# Editing a minibinder against a DUF3795 domain-containing protein

A proline in a loop of the target meets three aromatic side chains of the starting binder. Beside that loop, a helix presents both nonpolar side chains and a positively charged arginine. The target is a DUF3795 domain-containing protein from the Terrabacteria group, and the binder is a 65-residue minibinder that faces it with two helices.

Target sequence: MDKKYQTAPCGLDCFNCSWFEENVTDEFKRSEATRLGIPPDEVGCRGCRGEQGKCYWAQGDCATWACVEKKGVTYCFECGEFPCGLLAPSAKGVSYPHNMKVYNLCRMKLNGMDAWIEESAGIRKRYYEGDFVVGQGPVPTDK

Starting binder: PSDEEKMEAIELLQDWFYTKVDENGYEDDEEAMLRLRSFFSSALRRIFEAESDEELEEVIREIRN

Predicted complex (target, then binder):
């Protein structure tokens, strides 16, 4: 698997995502299909680049993908305007796990893609399962 | 400043952003959100470009105010 290709321009680690086609199981497809009211064959994602910005969750075209395509960059951290307002955290609160996007982009730019790839699962776990403390971000839990 | 210190400041800024939105109910206030997003982008750039501990601490102090 080319993990650099399977990293969204916006900083999401598609290769670790439960919806990524190489990570889905038949049981997961059935479970998600029931929950969402869609056919099981529609569960799964080829990654942001394979889907060309047509995200199920965005119900169409992703504005970040459209911007990246227009600017001709591979990742948002390569843009001369980085960091920009499109990458601002979600207003849905401190525990919204996709707020890891801007963290990932900064990590990629500071440490390089190879180092970030090795850290990515830990970052994702921290943002999805961690306890958020205002001023510290997600703090790991030892469960 | 170290990469770790910068990353800690970046997470502080993220927490500040959505704490401000949540505490004040700004999500439907377009003008307030524009100001918050503008501060976020400016502060993040200053954190990223900080070359001294004092530069980084200045940004952190502004975030905490």
């Amino acid at each position: 698997m080319d993990k650099k290709y399977q990293t969204a321009p916006c900083g999401l680690d598609c290769f670790n995502c439960s919806w990524f086609e190489e990570n889905v199981t038949d049981e997961f497809k059935r479970s998600e299909a029931t929950r969402l009211g869609i056919p099981p064959d529609e569960v799964g994602c080829r990654g942001c680049r394979g889907e060309q910005g047509k995200c199920y969750w965005a119900q169409g075209d992703c504005a970040t993908w459209a911007c990246v395509e227009k600017k001709g960059v591979t990742y948002c951290f390569e843009c001369g305007e980085f960091p920009c307002g499109l990458l601002a955290p979600s207003a849905k609160g401190v525990s919204y796990p996709h707020n890891m996007k801007v963290y990932n982009l900064c990590r990629m730019k500071l440490n390089g893609m190879d180092a970030w790839i090795e850290e990515s699962a830990g970052i994702r776990k921290r943002y999805y399962e961690g306890d958020f403390v205002v001023g510290q971000g997600p703090v790991p839990t030892d469960k | 400043p170290s990469d770790e210190e910068k990353m800690e400041a970046i997470e502080l800024l993220q927490d500040w952003f959505y704490t401000k939105v949540d505490e004040n109910g700004y999500e439907d206030d377009e003008e307030a959100m524009l100001r918050l997003r503008s501060f976020f982008s400016s502060a993040l750039r200053r954190i990223f470009e900080a070359e001294s501990d004092e530069e980084l601490e200045e940004v952190i102090r502004e975030i905490r105010n």

Structures and outcomes alike are computed, not measured, with each effect drawn from comparing modelled interfaces. Every trial edits the current lead, the best binder so far, which is replaced only by a variant that ranks better. Below, residues numbered up to 65 are the binder's, and all higher numbers are the target's.

## Glutamine 14 to histidine, phenylalanine 40 to isoleucine

Gln14, on the binder's first helix, and Phe40, on its second, both touch target Pro89 and Val102. Gln14 also hydrogen bonds to the backbone of Asn99. With histidine and isoleucine in their places, the design ranks worse. It cannot be placed reliably on the target, so contacts offer no explanation.

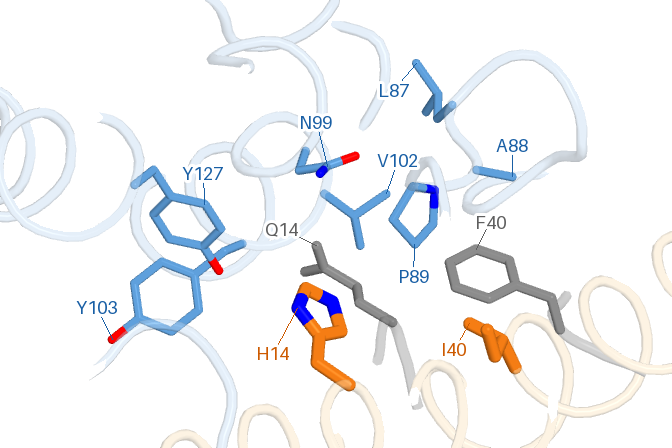
Glutamine 14 to histidine and phenylalanine 40 to isoleucine near target Pro89, Asn99 and Val102, with old side chains gray, new ones orange and target residues blue. In every panel, a dashed line is a polar contact in that particular model; the text follows the consensus of the predictions, so the two can differ.

## Glutamate 11 to aspartate

Glu11 lies against target Tyr103, forms a salt bridge with Arg126 and hydrogen bonds to Tyr127. Shortening it to aspartate leaves the ranking about the same, and the edit is not kept. Asp11 retains only the Tyr103 contact, but binder Gln14 switches its hydrogen bond from Asn99 to Tyr127, and Asp15 settles against target Gly135 and Gln136. These adjustments may offset the shorter reach.

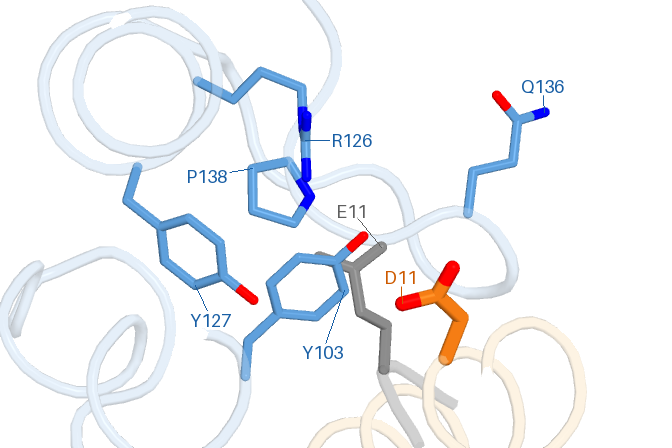
Glutamate 11 to aspartate beside target Tyr103, Arg126 and Tyr127.

## Methionine 7 to tryptophan

Met7 nestles among Tyr103, Cys106, Arg107 and Leu110 on the target helix. With tryptophan there, predicted binding is far weaker. No dependable bound arrangement emerges, but a rigid double ring is plausibly too large for a space that a flexible chain fills.

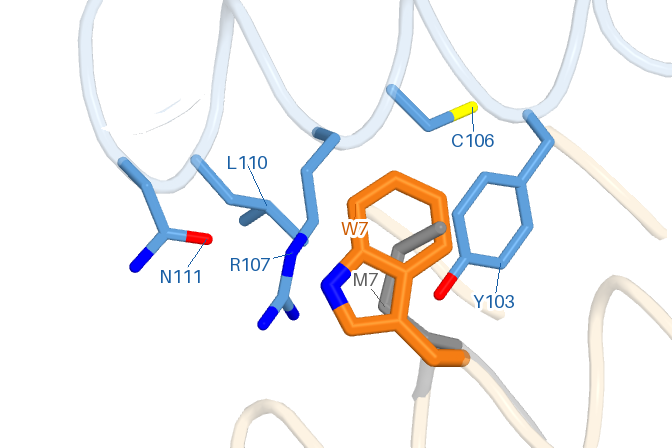
Methionine 7 to tryptophan, overlaid on the current lead's pose near target Tyr103, Cys106, Arg107 and Leu110.

## Serine 41 to leucine, phenylalanine 48 to glutamine

On the second helix, Ser41 only grazes target Pro83, Cys84 and Gly85, while Phe48 rests on Cys106, Lys109 and Leu110. The variant with leucine and glutamine ranks better and becomes the current lead.

Leu41 fits against Pro83, Cys84 and Ala88, whereas Gln48 keeps only Cys106. Binder Arg37 also gains a hydrogen bond to the Pro89 backbone. The nonpolar surface buried by leucine may outweigh the loss of the ring, although the trial does not separate the edits.

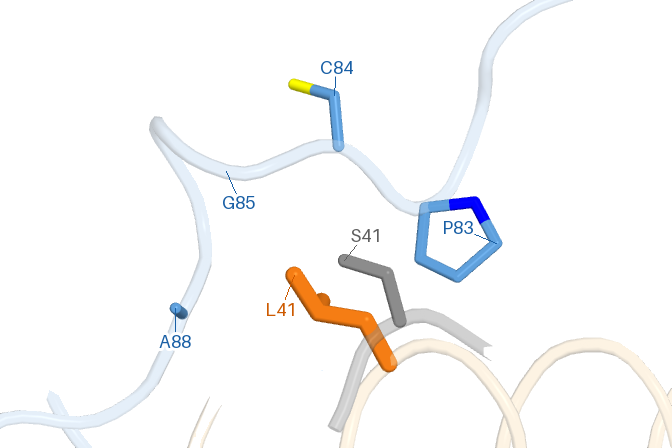
Serine 41 to leucine beside target Pro83, Cys84, Gly85 and Ala88.

## Aspartate 22 to threonine

Asp22, on the first helix, makes only glancing contact with target Val134. Threonine leaves predicted binding essentially unchanged and is not carried forward. It just brushes Val94, suggesting that neither short side chain reaches far enough to matter.

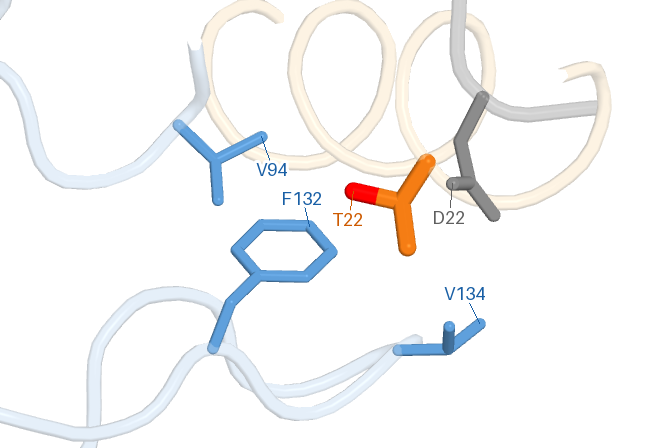
Aspartate 22 to threonine near target Val94, Phe132 and Val134.

## Glutamate 27 to tryptophan, arginine 37 to valine

Glu27, in the binder's loop, skims target Ala91. Arg37 lies along Ala88 and hydrogen bonds to the backbone of Ala88 and Pro89. With tryptophan and valine, the design underperforms in silico by a wide margin, and its placement is uncertain. A valine side chain cannot make arginine's hydrogen bonds, but the bulky tryptophan could also be responsible.

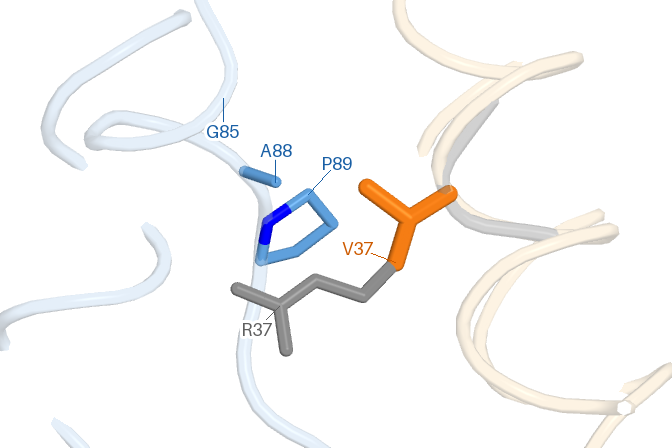
Arginine 37 to valine, overlaid on the current lead's pose near target Gly85, Ala88 and Pro89.

## Aspartate 3 to serine

Asp3, at the start of the first helix, touches target Leu110. Changing it to serine is predicted to strengthen binding, and the edit joins the current lead. Ser3 keeps that contact and adds a hydrogen bond to Asn111. The new bond probably helps, and a neutral hydroxyl may also sit more easily than a charge beside leucine.

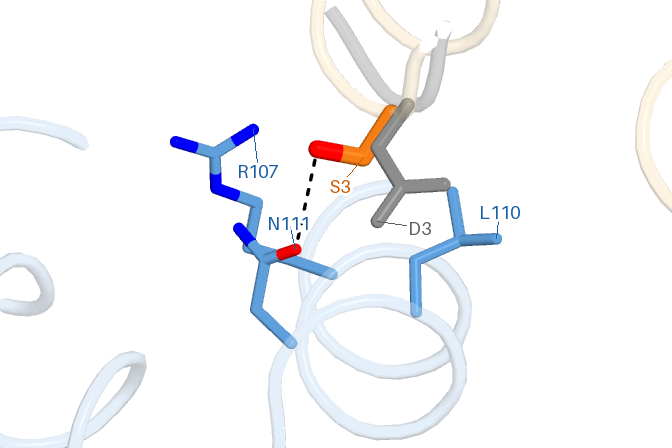
Aspartate 3 to serine beside target Arg107, Leu110 and Asn111.

## Methionine 7 to aspartate

Here a short acid replaces Met7 amid target Tyr103, Cys106, Arg107 and Leu110. The result is far inferior by the score. Asp7 forms a salt bridge with Arg107 and a hydrogen bond to Asn111, but loses Tyr103, Cys106 and Leu110. Binder Glu4 meanwhile gives up its own bridge to Arg107. The design appears to trade one ion pair for another while sacrificing nonpolar packing.

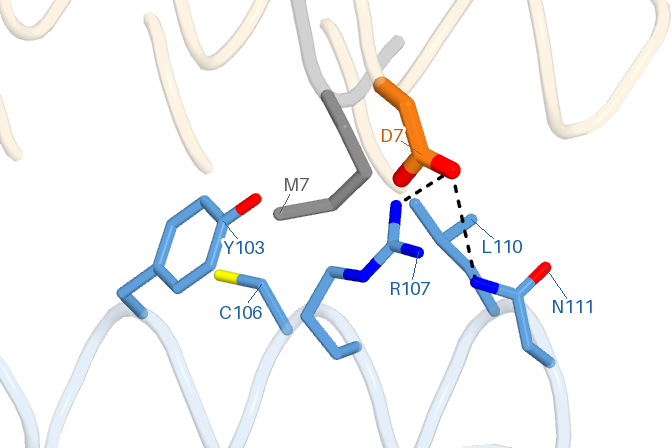
Methionine 7 to aspartate near target Tyr103, Cys106, Arg107 and Asn111.

## Glutamate 4 to arginine, lysine 6 to leucine

Glu4 pairs with target Arg107, and Lys6 leans on Leu110. Substituting arginine and leucine is predicted to weaken binding. Leu6 still meets Leu110, but Arg4 finds no lasting partner. The charge reversal is the likelier cause, since it replaces a salt bridge with two neighbouring positive charges.

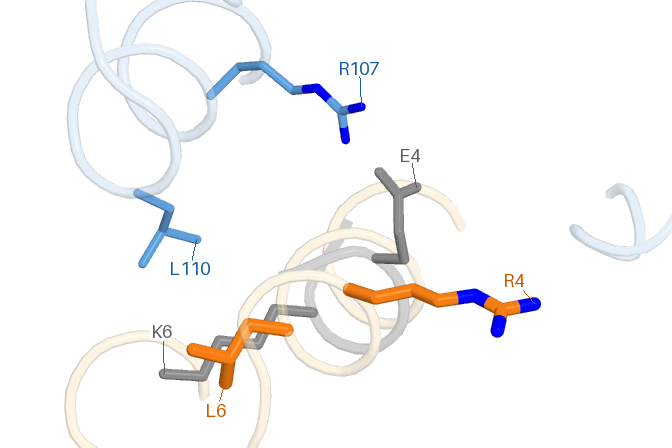
Glutamate 4 to arginine and lysine 6 to leucine near target Arg107 and Leu110.

## Phenylalanine 17 to methionine

Phe17, on the first helix, sits against target Pro89. The methionine variant ranks worse. Met17 still reaches the proline, while distant binder Arg45 loses a hydrogen bond to the Glu81 backbone. Aromatic faces pair well with proline rings, so a flexible chain may make a poorer version of the same contact.

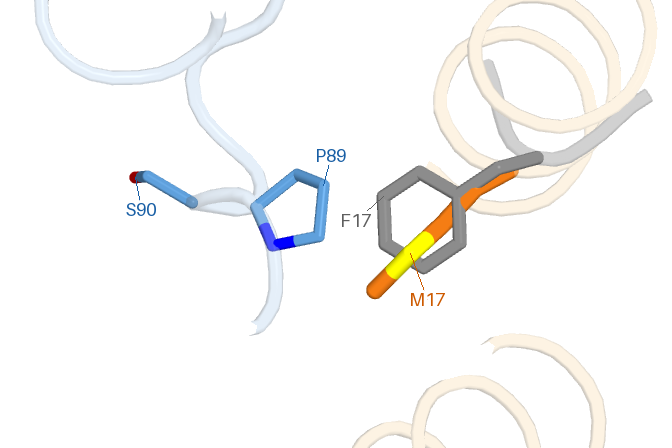
Phenylalanine 17 to methionine beside target Pro89 and Ser90.

## Valine 21 to phenylalanine

One helical turn further on, Val21 scarcely reaches target Ala91. Enlarging it to phenylalanine makes predicted binding much weaker. Phe21 contacts Ala91, Gly93 and Val94, but binder Gln14 loses its hydrogen bond to Tyr127. The ring may gain its contacts by nudging the helix out of a better fit.

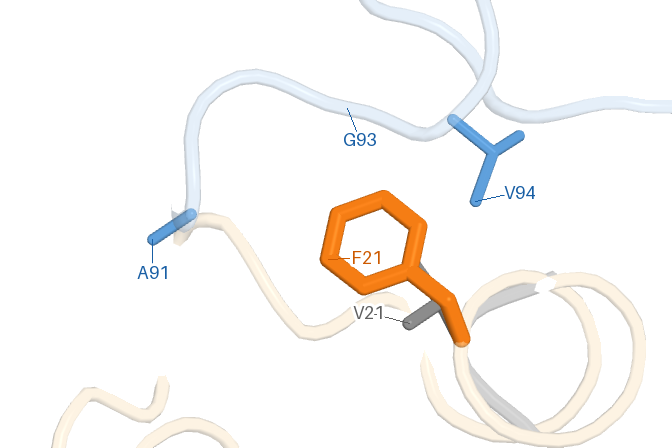
Valine 21 to phenylalanine near target Ala91, Gly93 and Val94, with the earlier binder overlaid on the new pose.

## Glutamate 4 to tryptophan, arginine 45 to methionine

Glu4 supplies the salt bridge to target Arg107. Arg45, on the second helix, rests on Pro83 and hydrogen bonds to the backbone of Glu81 and Phe82. With tryptophan and methionine, the design ranks far worse. Trp4 lies against Arg107 and Met45 against Pro83, but the polar bonds are gone, and packing alone seems unable to replace them.

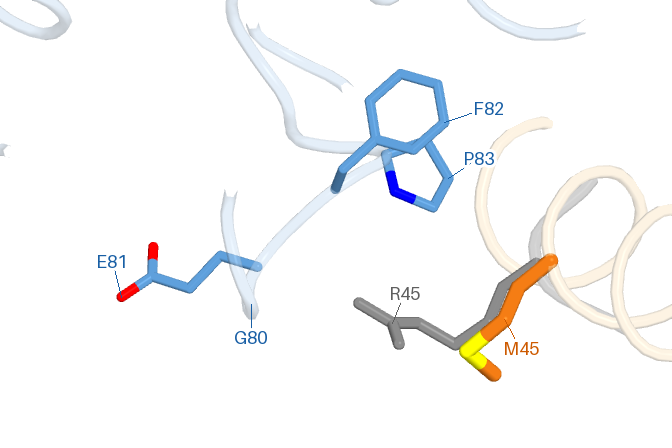
Arginine 45 to methionine beside target Glu81, Phe82 and Pro83.

## Glutamate 4 to lysine, leucine 44 to lysine

Lysine replaces both Glu4, the partner of target Arg107, and Leu44, which covers Pro83, Val102 and Cys106. The variant underperforms heavily in silico and has no trustworthy position on the target. Either edit could be costly, as one sets like charges together and the other brings a charge to a nonpolar patch.

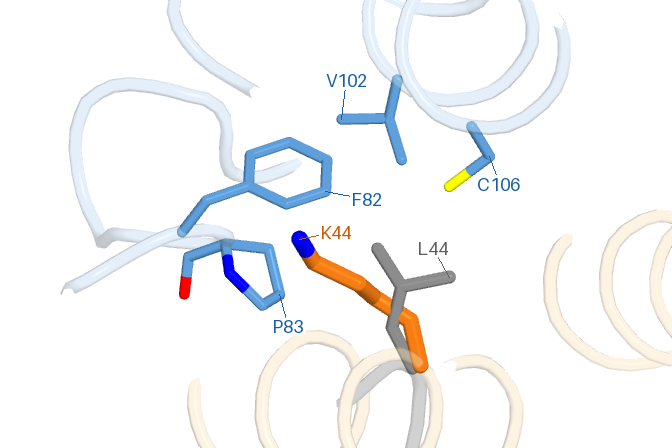
Leucine 44 to lysine, overlaid on the current lead's pose near target Pro83, Val102 and Cys106.

## Phenylalanine 17 to tyrosine, glutamate 27 to aspartate, arginine 45 to glutamine

Phe17 meets target Pro89, Glu27 grazes Ala91, and Arg45 touches Pro83 while bonding to the backbone of Glu81 and Phe82. The triple variant is inferior by the score.

Tyr17 adds a hydrogen bond to the Pro89 backbone, Asp27 stays marginal, and Gln45 keeps only Pro83. Binder Gln14 also loses its bond to the Asn99 backbone and its packing against Tyr127. The losses probably outweigh the new bond, though no edit is isolated.

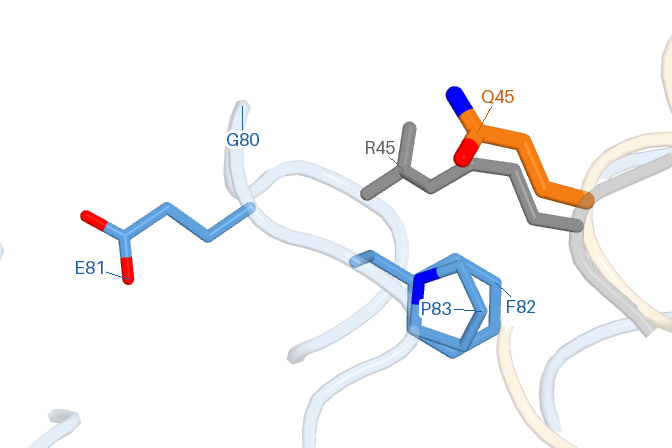
Arginine 45 to glutamine near target Gly80, Glu81, Phe82 and Pro83.

## Lysine 6 to asparagine, aspartate 22 to tyrosine, glutamine 48 to leucine

In the current lead, Lys6 touches target Leu110, Asp22 has no consistent partner, and Gln48 meets only Cys106. With all three edited, predicted binding is far stronger, and this variant becomes the current lead.

Asn6 keeps the Leu110 contact. Tyr22 spans Val94 and Val134 and hydrogen bonds to the Ala91 backbone, while Leu48 fits against Phe82, Cys106 and Leu110. Binder Tyr18 also gains a bond to the Ser90 backbone. Tyrosine seems to supply the reach that aspartate and threonine lack, and leucine suits its nonpolar surroundings, but the credit belongs to the set.

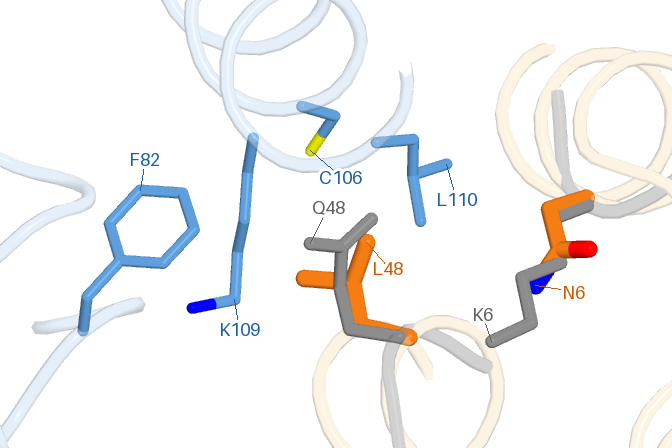
Glutamine 48 to leucine and lysine 6 to asparagine near target Phe82, Cys106 and Leu110.

## Valine 21 to leucine, arginine 45 to glutamine

Val21 lightly brushes target Ala91, and Arg45 now bonds to the Glu81 backbone while resting on Pro83. With leucine and glutamine, the design underperforms in silico. Leu21 makes fuller contact with Ala91, but binder Phe17 and Tyr18 lose their interactions with Ser90, and Gln45 lacks the Glu81 bond. Crowding at 21 and the missing bond at 45 would each agree with earlier trials.

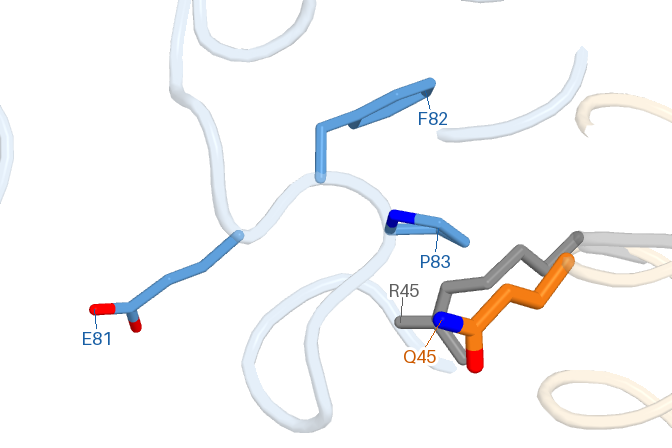
Arginine 45 to glutamine beside target Glu81, Phe82 and Pro83.

## Tyrosine 18 to leucine

Tyr18 sits among target Gly93, Val94, Asn99 and Phe132, hydrogen bonding to Asn99 and the Ser90 backbone. The leucine variant ranks far worse. Leu18 still touches Asn99 and Phe132, but loses Gly93, Val94 and the hydrogen bonds. This pocket likely rewards both the length of the ring and its polar tip.

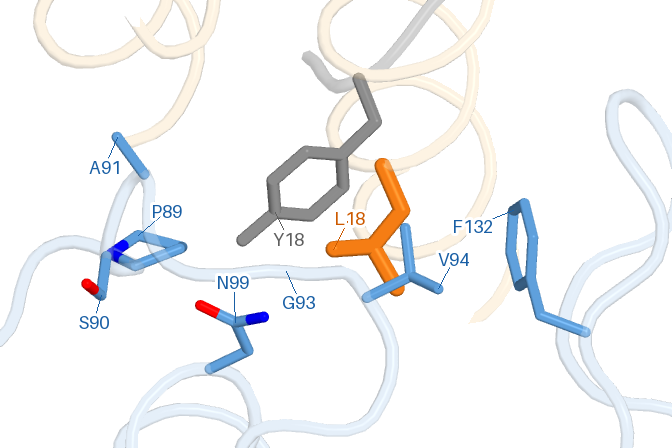
Tyrosine 18 to leucine among target Ser90, Gly93, Val94, Asn99 and Phe132.

## Aspartate 15 to glutamine, leucine 41 to tyrosine

Asp15 touches target Gly135 and bonds to its backbone, while Leu41 covers Pro83, Cys84 and Ala88. Glutamine and tyrosine together are predicted to weaken binding greatly. Gln15 shifts to Gln136, and Tyr41 leaves Pro83 and bonds to the Gly85 backbone. Both still make hydrogen bonds, so the contacts do not readily explain so large a drop, though the longer side chains may disturb the fit.

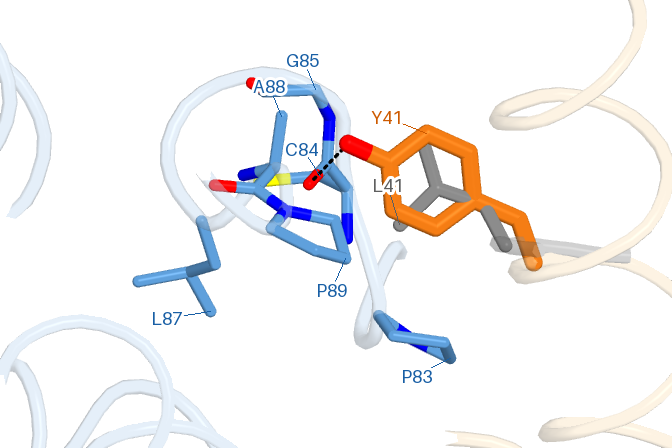
Leucine 41 to tyrosine near target Pro83, Cys84, Gly85 and Ala88.

## Glutamate 27 to tyrosine, arginine 37 to serine

Glu27 now rests on target Ala91, and Arg37 lies along Ala88 and bonds to the Pro89 backbone. With tyrosine and serine, the design is far inferior by the score. Both new side chains only skim the target loop, and binder Tyr18 loses its hold on Ser90 and Gly93. Arginine may help secure this loop, although both trials that remove it also change position 27.

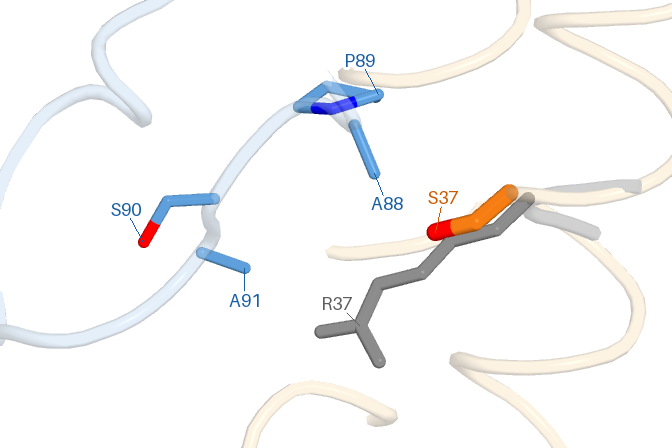
Arginine 37 to serine beside target Ala88, Pro89, Ser90 and Ala91.

## The resulting design

The best design overall is: PSSEENMEAIELLQDWFYTKVYENGYEDDEEAMLRLRSFFLSALRRILEAESDEELEEVIREIRN

It differs from the start by aspartate 3 to serine, lysine 6 to asparagine, aspartate 22 to tyrosine, serine 41 to leucine and phenylalanine 48 to leucine. It far outperforms the starting binder in silico, and its interface is predicted with confidence.

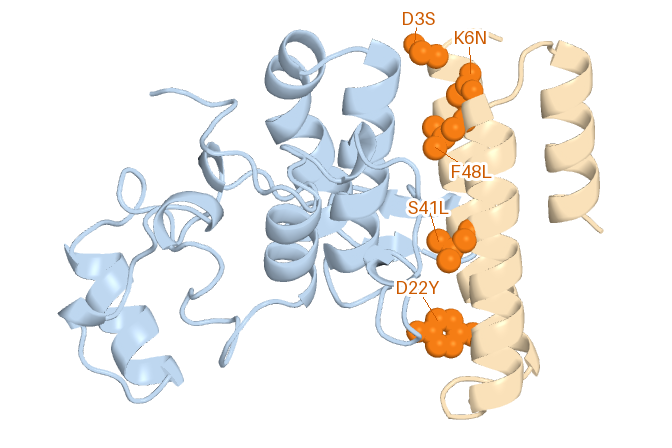
The whole final complex, with the target pale blue, the binder pale orange and side chains that differ from the start as orange spheres.

## What this target wants from a binder

The predictions favor medium-sized nonpolar side chains over the target surface around Pro83 and Cys106: methionine at binder position 7 and leucines at 41, 44 and 48. Along the target loop from Pro89 to Val94, they favor the aromatic rings of Phe17, Tyr18 and Tyr22, with Phe40 alongside and a small valine at 21. Support is most direct at 7, 17, 18 and 21, where single edits test the preferred residue.

Around this core, the favored polar residues each have a partner. Binder Ser3 meets target Asn111, Glu4 pairs with Arg107, and Gln14, Asp15, Arg37 and Arg45 bond to the target backbone. Position 11 accepts either acid.

The predictions argue against an acid or a bulky ring at 7, added bulk at 21, and loss of the rings at 17 and 18. Less directly, they disfavor positive charge at 4 or 44 and removal of the arginines at 37 and 45. A new contact tends to be favored when it leaves the surrounding packing and hydrogen bonds largely intact.